# Mutating a minibinder against a DsbD N-terminal domain protein

The target is a thiol:disulfide interchange protein DsbD N-terminal domain-containing protein from Acidobacteriota.

Target sequence: MKSFTFWKLRGAVRTVPLLAASLLSFGQNNVLSVTPPEKVTAKAGTTIEVKLSVHVRPGYHINSNQPSDEYLIPLKLSWDPGSLSGAPTSFYPKPSMEKYSFSEKPLSVYTGDFEITTRFGIKDSASSGPATIPGKLRYQACTDRLCLPPKTVEIQLPIEIVK

Starting binder sequence: MKERREVEFEGRKYIADIREEGKFIKVRIYEEDAEDWEVVVLKKDENDEPTIVFRSLVGLSEEEQEEIVRQLGLLKQ

Computed backbone of the complex, before any changes:
């Protein structure tokens, strides 16, 4: 396919033509990875907290959820609990403030390993039994000179609702 | 200093927000409906044109970002 090969030439990277453009996406496995969350058990009508473990590859940093510079793309965790919960609230850890040669001010970043805690208010009316809450972690990974295109990790939170 | 310009690149209209911050010029580049933006940071130099010292990519290549920055008059052709 000539146009597919030509598209890859524009990106300044040549790859084997076995693959579609989606295989050229930089996966979270190369820079950011999320430990799949373990199943949680929740009583209907109670509030639970769920921790999401995140790992950032050495040599990279992630903009925090509240970057120092409004031009930077923030880390954002979102969940869709459907009818199981009201709007969940995520709590991000304290970021590192790091000085980079391209900015007058230190940047608010995450490196290495950290956790994001999400509070779910499980409704009294939540159906009992097993369910799954989908989540998305959107991030932008950076070196000291370049931020890569933002990526989204899809997450599945297995949950058992009990009464 | 803050400034907003419009530039046409490869048949598309882009908005560029230009902000000076100390020795740096920060440029964010986006289409009107976009949720995300490209960023280019240039370092000012007293004797020469500014140089690009940082890039944040979203949907443009480094070369496409640089061409828009040239059209904005922040770098020589």
């Amino acid at each position: 396919m000539k146009s597919f090969t030509f598209w890859k030439l524009r990106g300044a990277v040549r790859t084997v033509p076995l693959l579609a453009a989606s295989l050229l996406s930089f996966g979270q496995n190369n820079v950011l990875s999320v430990t799949p969350p373990e199943k949680v058990t929740a009583k209907a009508g109670t509030t639970i907290e769920v921790k999401l473990s995140v790992h950032v590859r050495p040599g990279y940093h992630i903009n925090s959820n509240q970057p120092s510079d409004e031009y930077l793309i923030p880390l954002k965790l979102s969940w869709d609990p459907g009818s199981l919960s009201g709007a969940p609230t995520s709590f991000y850890p304290k970021p590192s403030m790091e000085k980079y040669s391209f900015s007058e001010k230190p940047l608010s970043v995450y490196t290495g390993d950290f956790e994001i805690t999400t509070r779910f208010g499980i409704k009294d009316s939540a159906s009992s039994g097993p369910a799954t809450i989908p989540g998305k972690l959107r991030y932008q990974a950076c070196t000291d000179r370049l931020c890569l295109p933002p990526k989204t990790v899809e997450i599945q939170l297995p949950i058992e609702i009990v009464k | 200093m803050k400034e907003r310009r419009e530039v046409e690149f490869e048949g598309r209209k882009y908005i560029a927000d230009i902000r000076e911050e100390g020795k740096f010029i920060k440029v964010r580049i986006y289409e009107e409906d976009a949720e995300d933006w490209e960023v280019v940071v240039l370092k000012k130099d007293e004797n020469d044109e500014p140089t690009i010292v940082f890039r944040s990519l979203v949907g443009l290549s480094e070369e496409e970002q640089e061409e828009i920055v040239r059209q904005l008059g922040l770098l020589k052709q």

All structures and outcomes here are computed predictions, and none is measured in the lab.

## Step 1: F24Y/E62D

Carrying F24Y/E62D, the binder is predicted to bind far worse than the starting design, which remains the working design. Binder Y24 keeps the ring's contacts with target F102, S103 and E104 and adds a hydrogen bond to the S101 backbone. In the binder's helix, D62 gives up a faint contact with target L146. Binder S56 and L57 also lose their hydrogen bonds to target Q140. Neither mutation can be blamed alone.

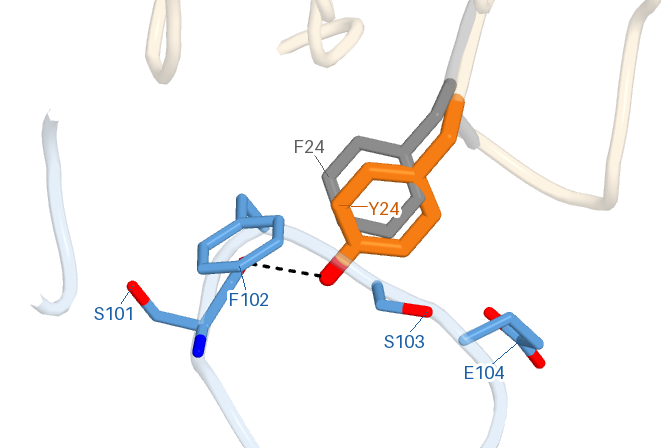
F24Y beside target S101, F102, S103 and E104, with the old side chain gray, the new one orange and target residues blue. Each close-up shows one of several predicted models, with close polar atoms joined by dashes; the discussion ignores those that don't recur across predictions.

## Step 2: F54H

In terms of predicted binding, F54H is an improvement, and it enters the working design. On binder strand 5, phenylalanine lies against target L72, F102 and R145 through C147. Histidine stays against F102, R145 and L146 and hydrogen-bonds to the T143 and L146 backbones. A smaller, polar ring probably suits this loop's exposed backbone. Binder E62 also gains a salt bridge with target R145.

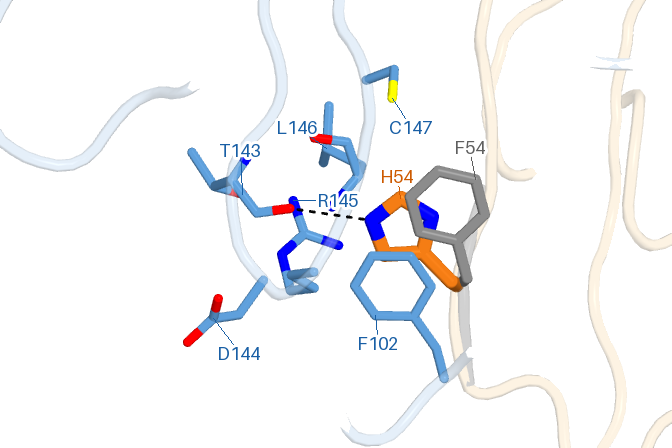
F54H near target F102 and T143 through C147, with the old binder laid onto the new pose.

## Step 3: R19M

For R19M, the predicted outcome is a loss of affinity, so it is dropped. R19, on binder strand 2, forms salt bridges with target D69 and E70 and rests on Y71. Uncharged methionine loses both bridges and only grazes the ring, suggesting that this acidic loop favors a positive partner.

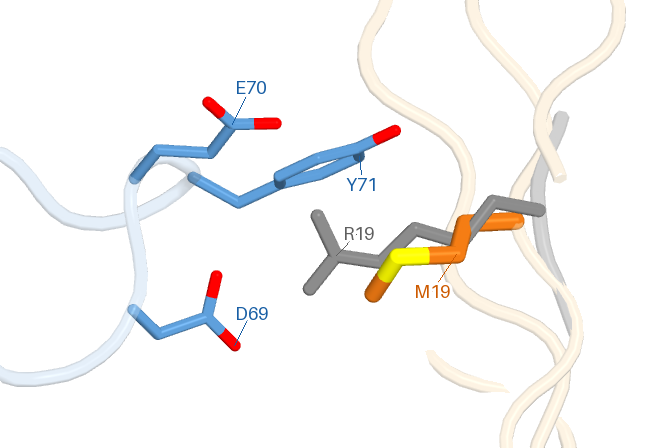
R19M beside target D69, E70 and Y71.

## Step 4: R28W

With R28W, modelled binding is weaker, and the working design keeps R28. This arginine on binder strand 3 lies against target Y71. Tryptophan reaches both E70 and Y71, but binder R19 and K26 lose their own contacts with Y71. The bulky ring may crowd its neighbors off the tyrosine.

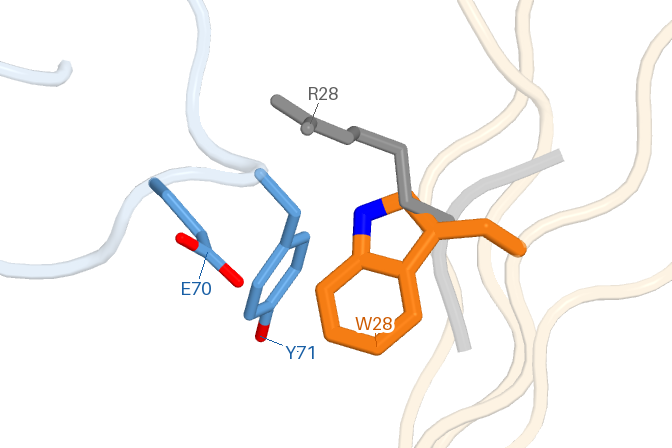
R28W beside target E70 and Y71.

## Step 5: V58L

In computed binding, V58L is neither a gain nor a loss, and it is not retained. Valine, in the loop after binder strand 5, sits on target P150, while leucine only brushes P149 and P150. Binder S56 trades its hydrogen bond to target Q140 for contact with C147. This edge of the interface seems to tolerate small rearrangements.

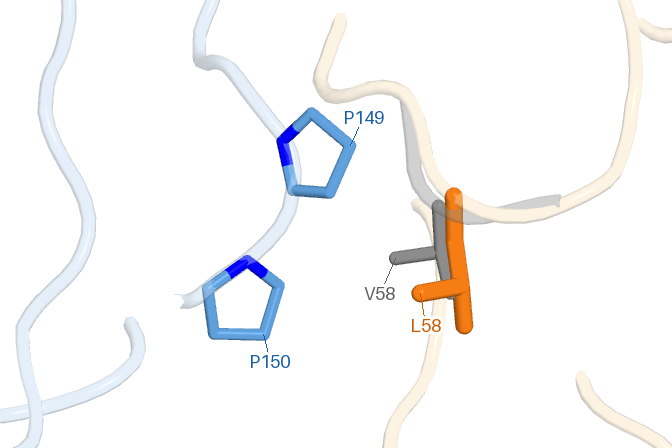
V58L near target P149 and P150, with the old binder superposed on the new pose.

## Step 6: R28E

For R28E, the prediction is a large loss of affinity, and the mutation is discarded. Glutamate gives up the contact with target Y71 and puts a negative charge near E70. Binder R19 also leaves target Y71, and binder W37 loses its hydrogen bond to that residue's backbone. Repulsion plausibly unsettles the whole cluster.

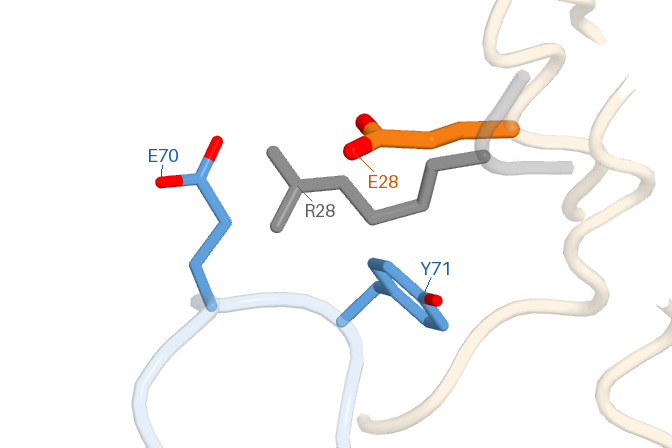
R28E beside target E70 and Y71.

## Step 7: R19K/R55L

Carrying R19K/R55L, the binder is expected to bind less well, so the working design stands. Binder K19 keeps the salt bridge to target D69 and the contact with Y71 but misses E70. Binder L55, on strand 5, removes a positive charge near target R145 and preserves backbone pairing with C147. Binder S56 and L57 lose contact with target Q140 and P149, respectively. Either mutation could be responsible.

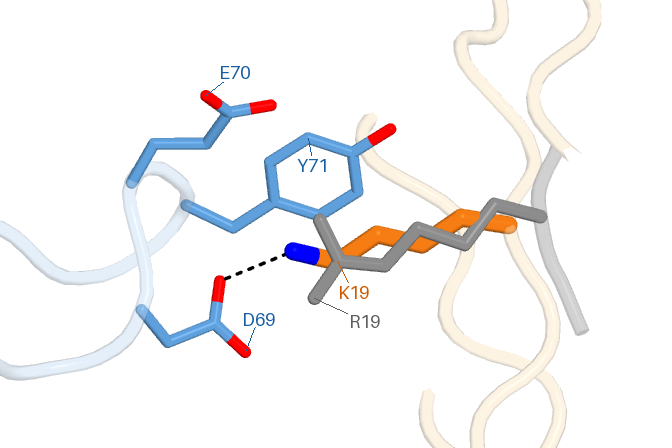
R19K beside target D69, E70 and Y71.

## Step 8: S56A

In terms of modelled binding, S56A improves on the working design and is carried forward. Serine, on binder strand 5, hydrogen-bonds to target Q140. Alanine instead nestles against C147, and binder L57 regains contact with target L146. Close nonpolar packing may be worth more here than a hydroxyl, which must shed water to make its bond.

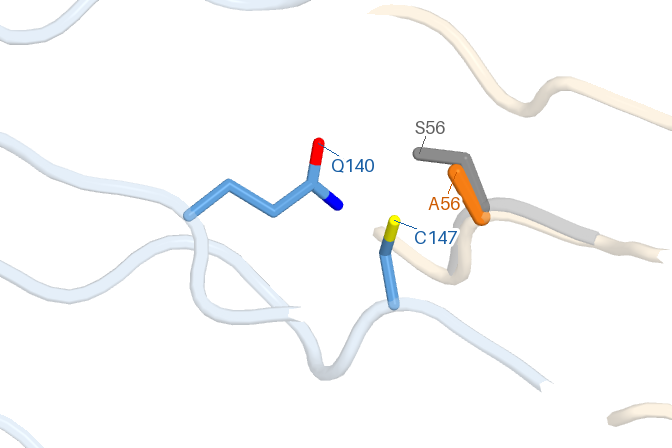
S56A with target Q140 and C147.

## Step 9: F24L/L57S

For F24L/L57S, the predicted outcome is a steep fall in affinity, and neither is kept. Binder L24 still meets target F102 and S103 but no longer E104. Binder S57 retains backbone pairing with target C147, yet loses leucine's packing against L146 and P149 and the backbone hydrogen bond to Q140. Both mutations remove nonpolar surface, so both may contribute.

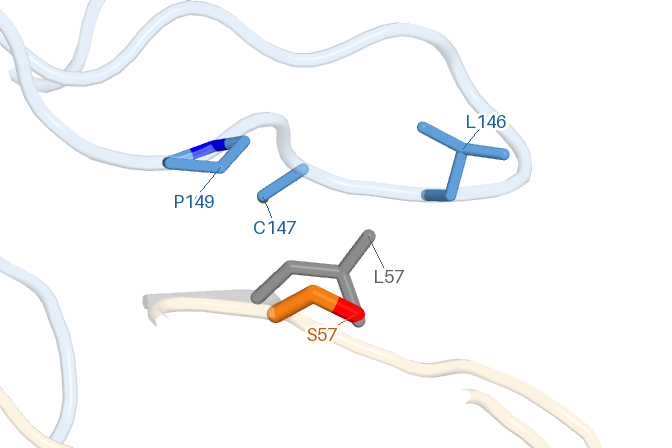
L57S beside target L146, C147 and P149.

## Step 10: R19F

With R19F, predicted binding is severely impaired, so R19 stays. Phenylalanine maintains contact with target Y71 but cannot replace the working design's salt bridge to D69. Packing alone appears insufficient, although the contacts do not explain why the penalty is so large.

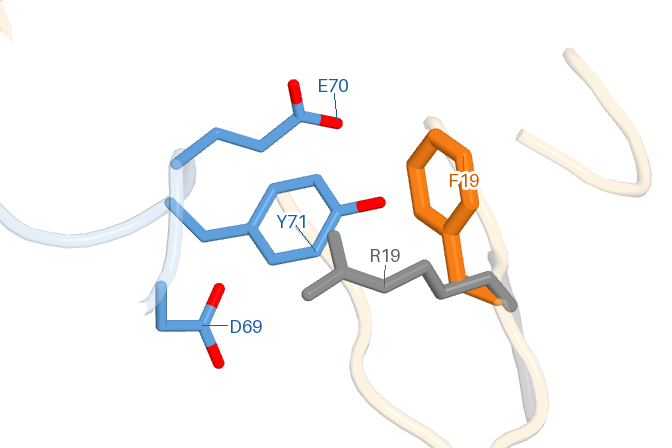
R19F beside target D69, E70 and Y71.

## Step 11: E21Y

In computed binding, E21Y is a step backward and is set aside. E21, on binder strand 2, rests against target E104 and lies near the like-charged D69. Tyrosine removes that apparent repulsion but hardly reaches E104, and binder W37 loses contact with target I73. The lost packing may outweigh any electrostatic relief.

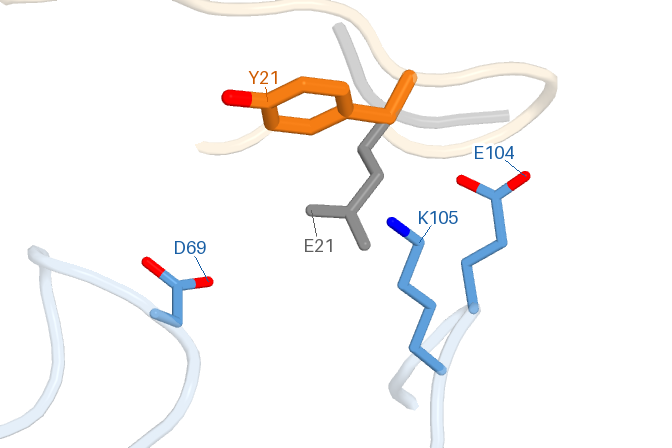
E21Y near target D69, E104 and K105.

## Step 12: R19E

For R19E, a loss of affinity is predicted, and the working design is unchanged. Glutamate still touches target Y71, but it forfeits the D69 salt bridge and sits near the negative E70. A new bridge from binder K2 to target E70 may explain why reversing the charge costs less than R19F does.

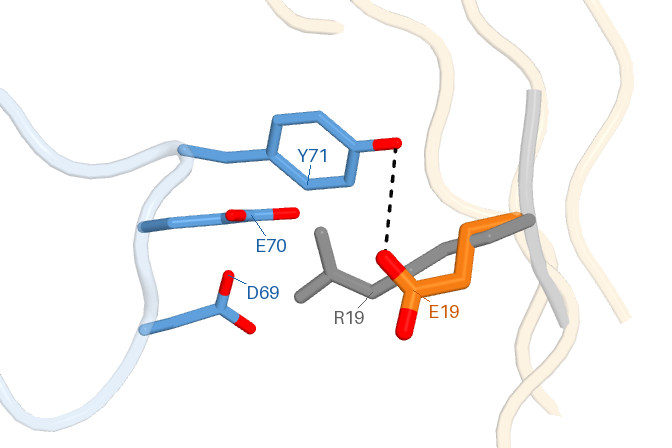
R19E beside target D69, E70 and Y71.

## Step 13: E35D

Carrying E35D, the binder is essentially unchanged in predicted binding, and E35 remains. Neither acid makes a lasting target contact from this binder loop, so shortening the side chain probably matters little.

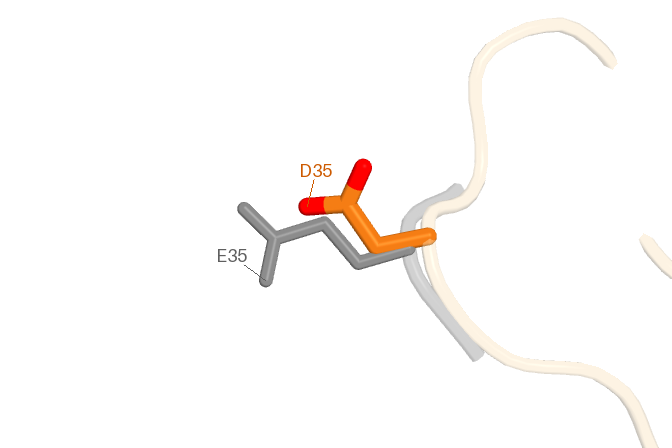
E35D, with no target residue close enough to be drawn.

## Step 14: E21L/H54Y

In terms of expected binding, E21L/H54Y falls far behind the working design and is rejected. Binder L21 only skims target E104. Binder Y54 lies against target F102, R145 and C147 but lacks histidine's hydrogen bonds to the T143 and L146 backbones. The salt bridge from binder R19 to target D69 also disappears. With losses in several patches, the two effects cannot be separated.

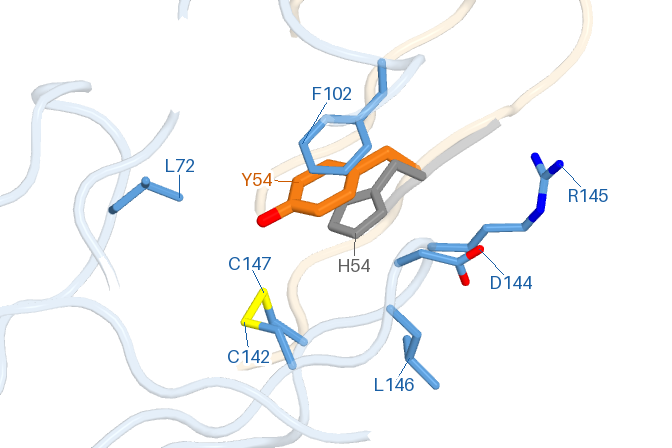
H54Y near target L72, F102 and D144 through C147, with the old binder laid onto the new pose.

## Step 15: V39A/R55E

For V39A/R55E, the computed outcome is a large loss of affinity, and the pair is dropped. On binder strand 4, alanine scarcely reaches target Y71, where valine fits closely. Binder E55 loses the backbone hydrogen bonding to target C147, and binder R19 loses its bridge to target D69. Looser tyrosine packing and disrupted strand pairing are both plausible causes.

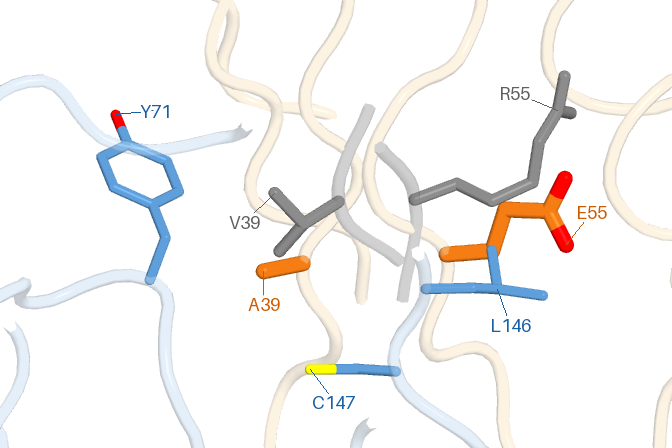
V39A/R55E with target Y71, L146 and C147.

## Step 16: D48G/R55Q

With D48G/R55Q, the binder is predicted to bind better, and both mutations join the working design. Binder position 48 has no stable target contact before or after. Binder Q55 keeps backbone pairing with target C147 and extends it to R145, while binder H54 shifts its hydrogen bonds to the backbones of target D144 and R145. A neutral, polar residue may sit more easily beside the positive R145, but a contribution from D48G cannot be excluded.

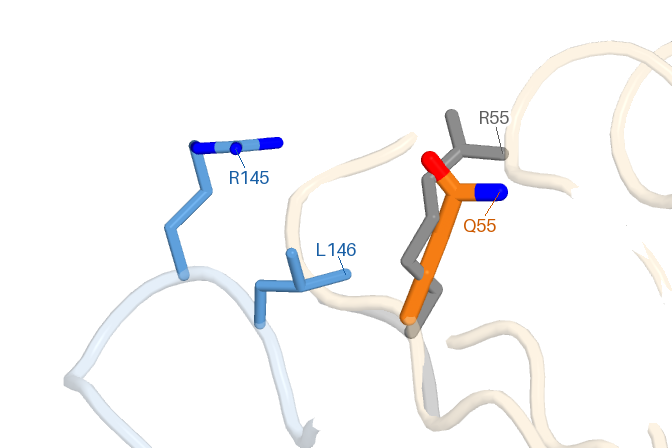
R55Q beside target R145 and L146.

## Step 17: D17N

For D17N, the prediction is no appreciable change in affinity, so D17 stays. Aspartate and asparagine alike make only glancing contact with target Y71 from binder strand 2. The charge at this peripheral position seems unimportant.

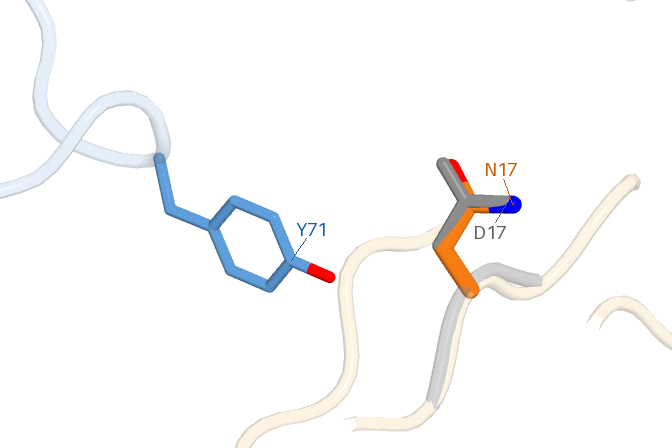
D17N near target Y71.

## Step 18: H54Y/E62W

Carrying H54Y/E62W, the binder is much weaker in modelled binding, and the working design holds. Binder Y54 again lacks histidine's hydrogen bonds to the target backbone. Binder W62 loses glutamate's salt bridge with target R145 and its packing against L146. Both designs containing H54Y fare very poorly, which casts suspicion on tyrosine, though neither isolates it.

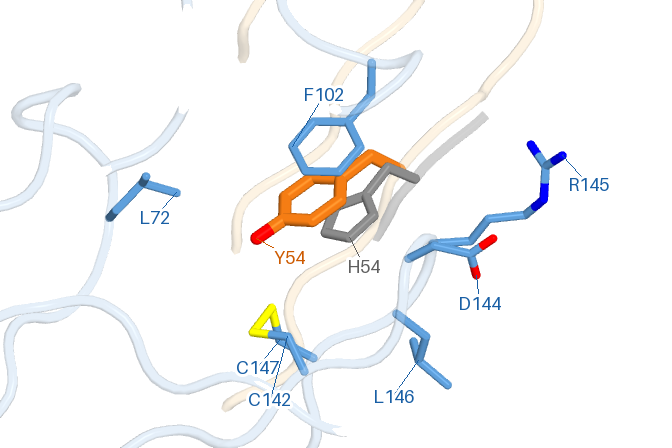
H54Y near target L72, F102, C142 and D144 through C147.

## Step 19: F24H/G59Q

In terms of predicted binding, F24H/G59Q is about level with the working design and is not adopted. Binder H24 stays against target F102, S103 and E104, adding hydrogen bonds to E104 and the S101 backbone. Binder loop position 59 makes no persistent target contact in either form. The extra bonds bring no evident gain, perhaps because they only replace bonds to water.

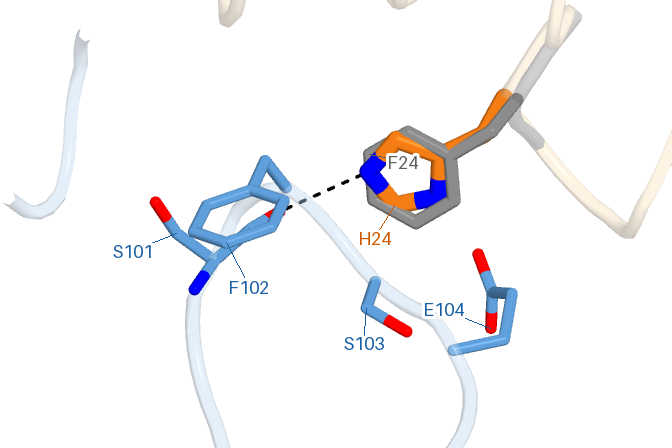
F24H beside target S101, F102, S103 and E104.

## The final design

The best design is the one from step 16. It carries D48G/F54H/R55Q/S56A and is predicted to bind far better than the start.

Final sequence: MKERREVEFEGRKYIADIREEGKFIKVRIYEEDAEDWEVVVLKKDENGEPTIVHQALVGLSEEEQEEIVRQLGLLKQ

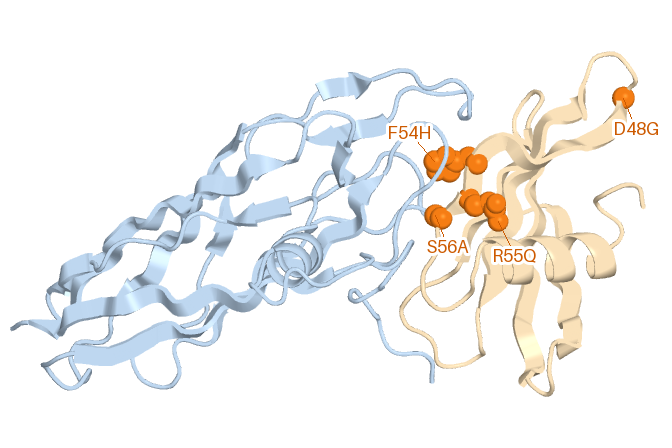
The whole final complex, with the target pale blue, the binder pale orange and side chains that differ from the start as orange spheres.

## What this target wants from a binder

Along target D144 through P150, the predictions favor a binder strand that pairs backbone to backbone with R145 and C147. Histidine at binder position 54 supplies a compact ring that hydrogen-bonds to the loop, and alanine at 56 offers a small nonpolar contact. Each improves predicted binding as a single mutation. Neutral glutamine at 55, hydrophobic leucine at 57 and glutamate at 62, which pairs with target R145, also appear favored, though that evidence comes from double mutations.

At target D69, E70 and Y71, the predictions favor positive charge and close packing around the tyrosine. Arginine at binder positions 19 and 28 outperforms every replacement tried, and binder K26, W37 and V39 complete the cluster. Against target S101 through E104, binder F24 provides a flat ring and E21 adds packing.

The predictions argue against acidic or hydrophobic replacements at binder positions 19 and 28, and against tyrosine at 21. With less certainty, they also disfavor tyrosine at 54, glutamate at 55 and smaller side chains at 39 or 57. An added hydrogen bond or the removal of a like-charge pair does not reliably raise predicted affinity, so each needs weighing against the packing around it.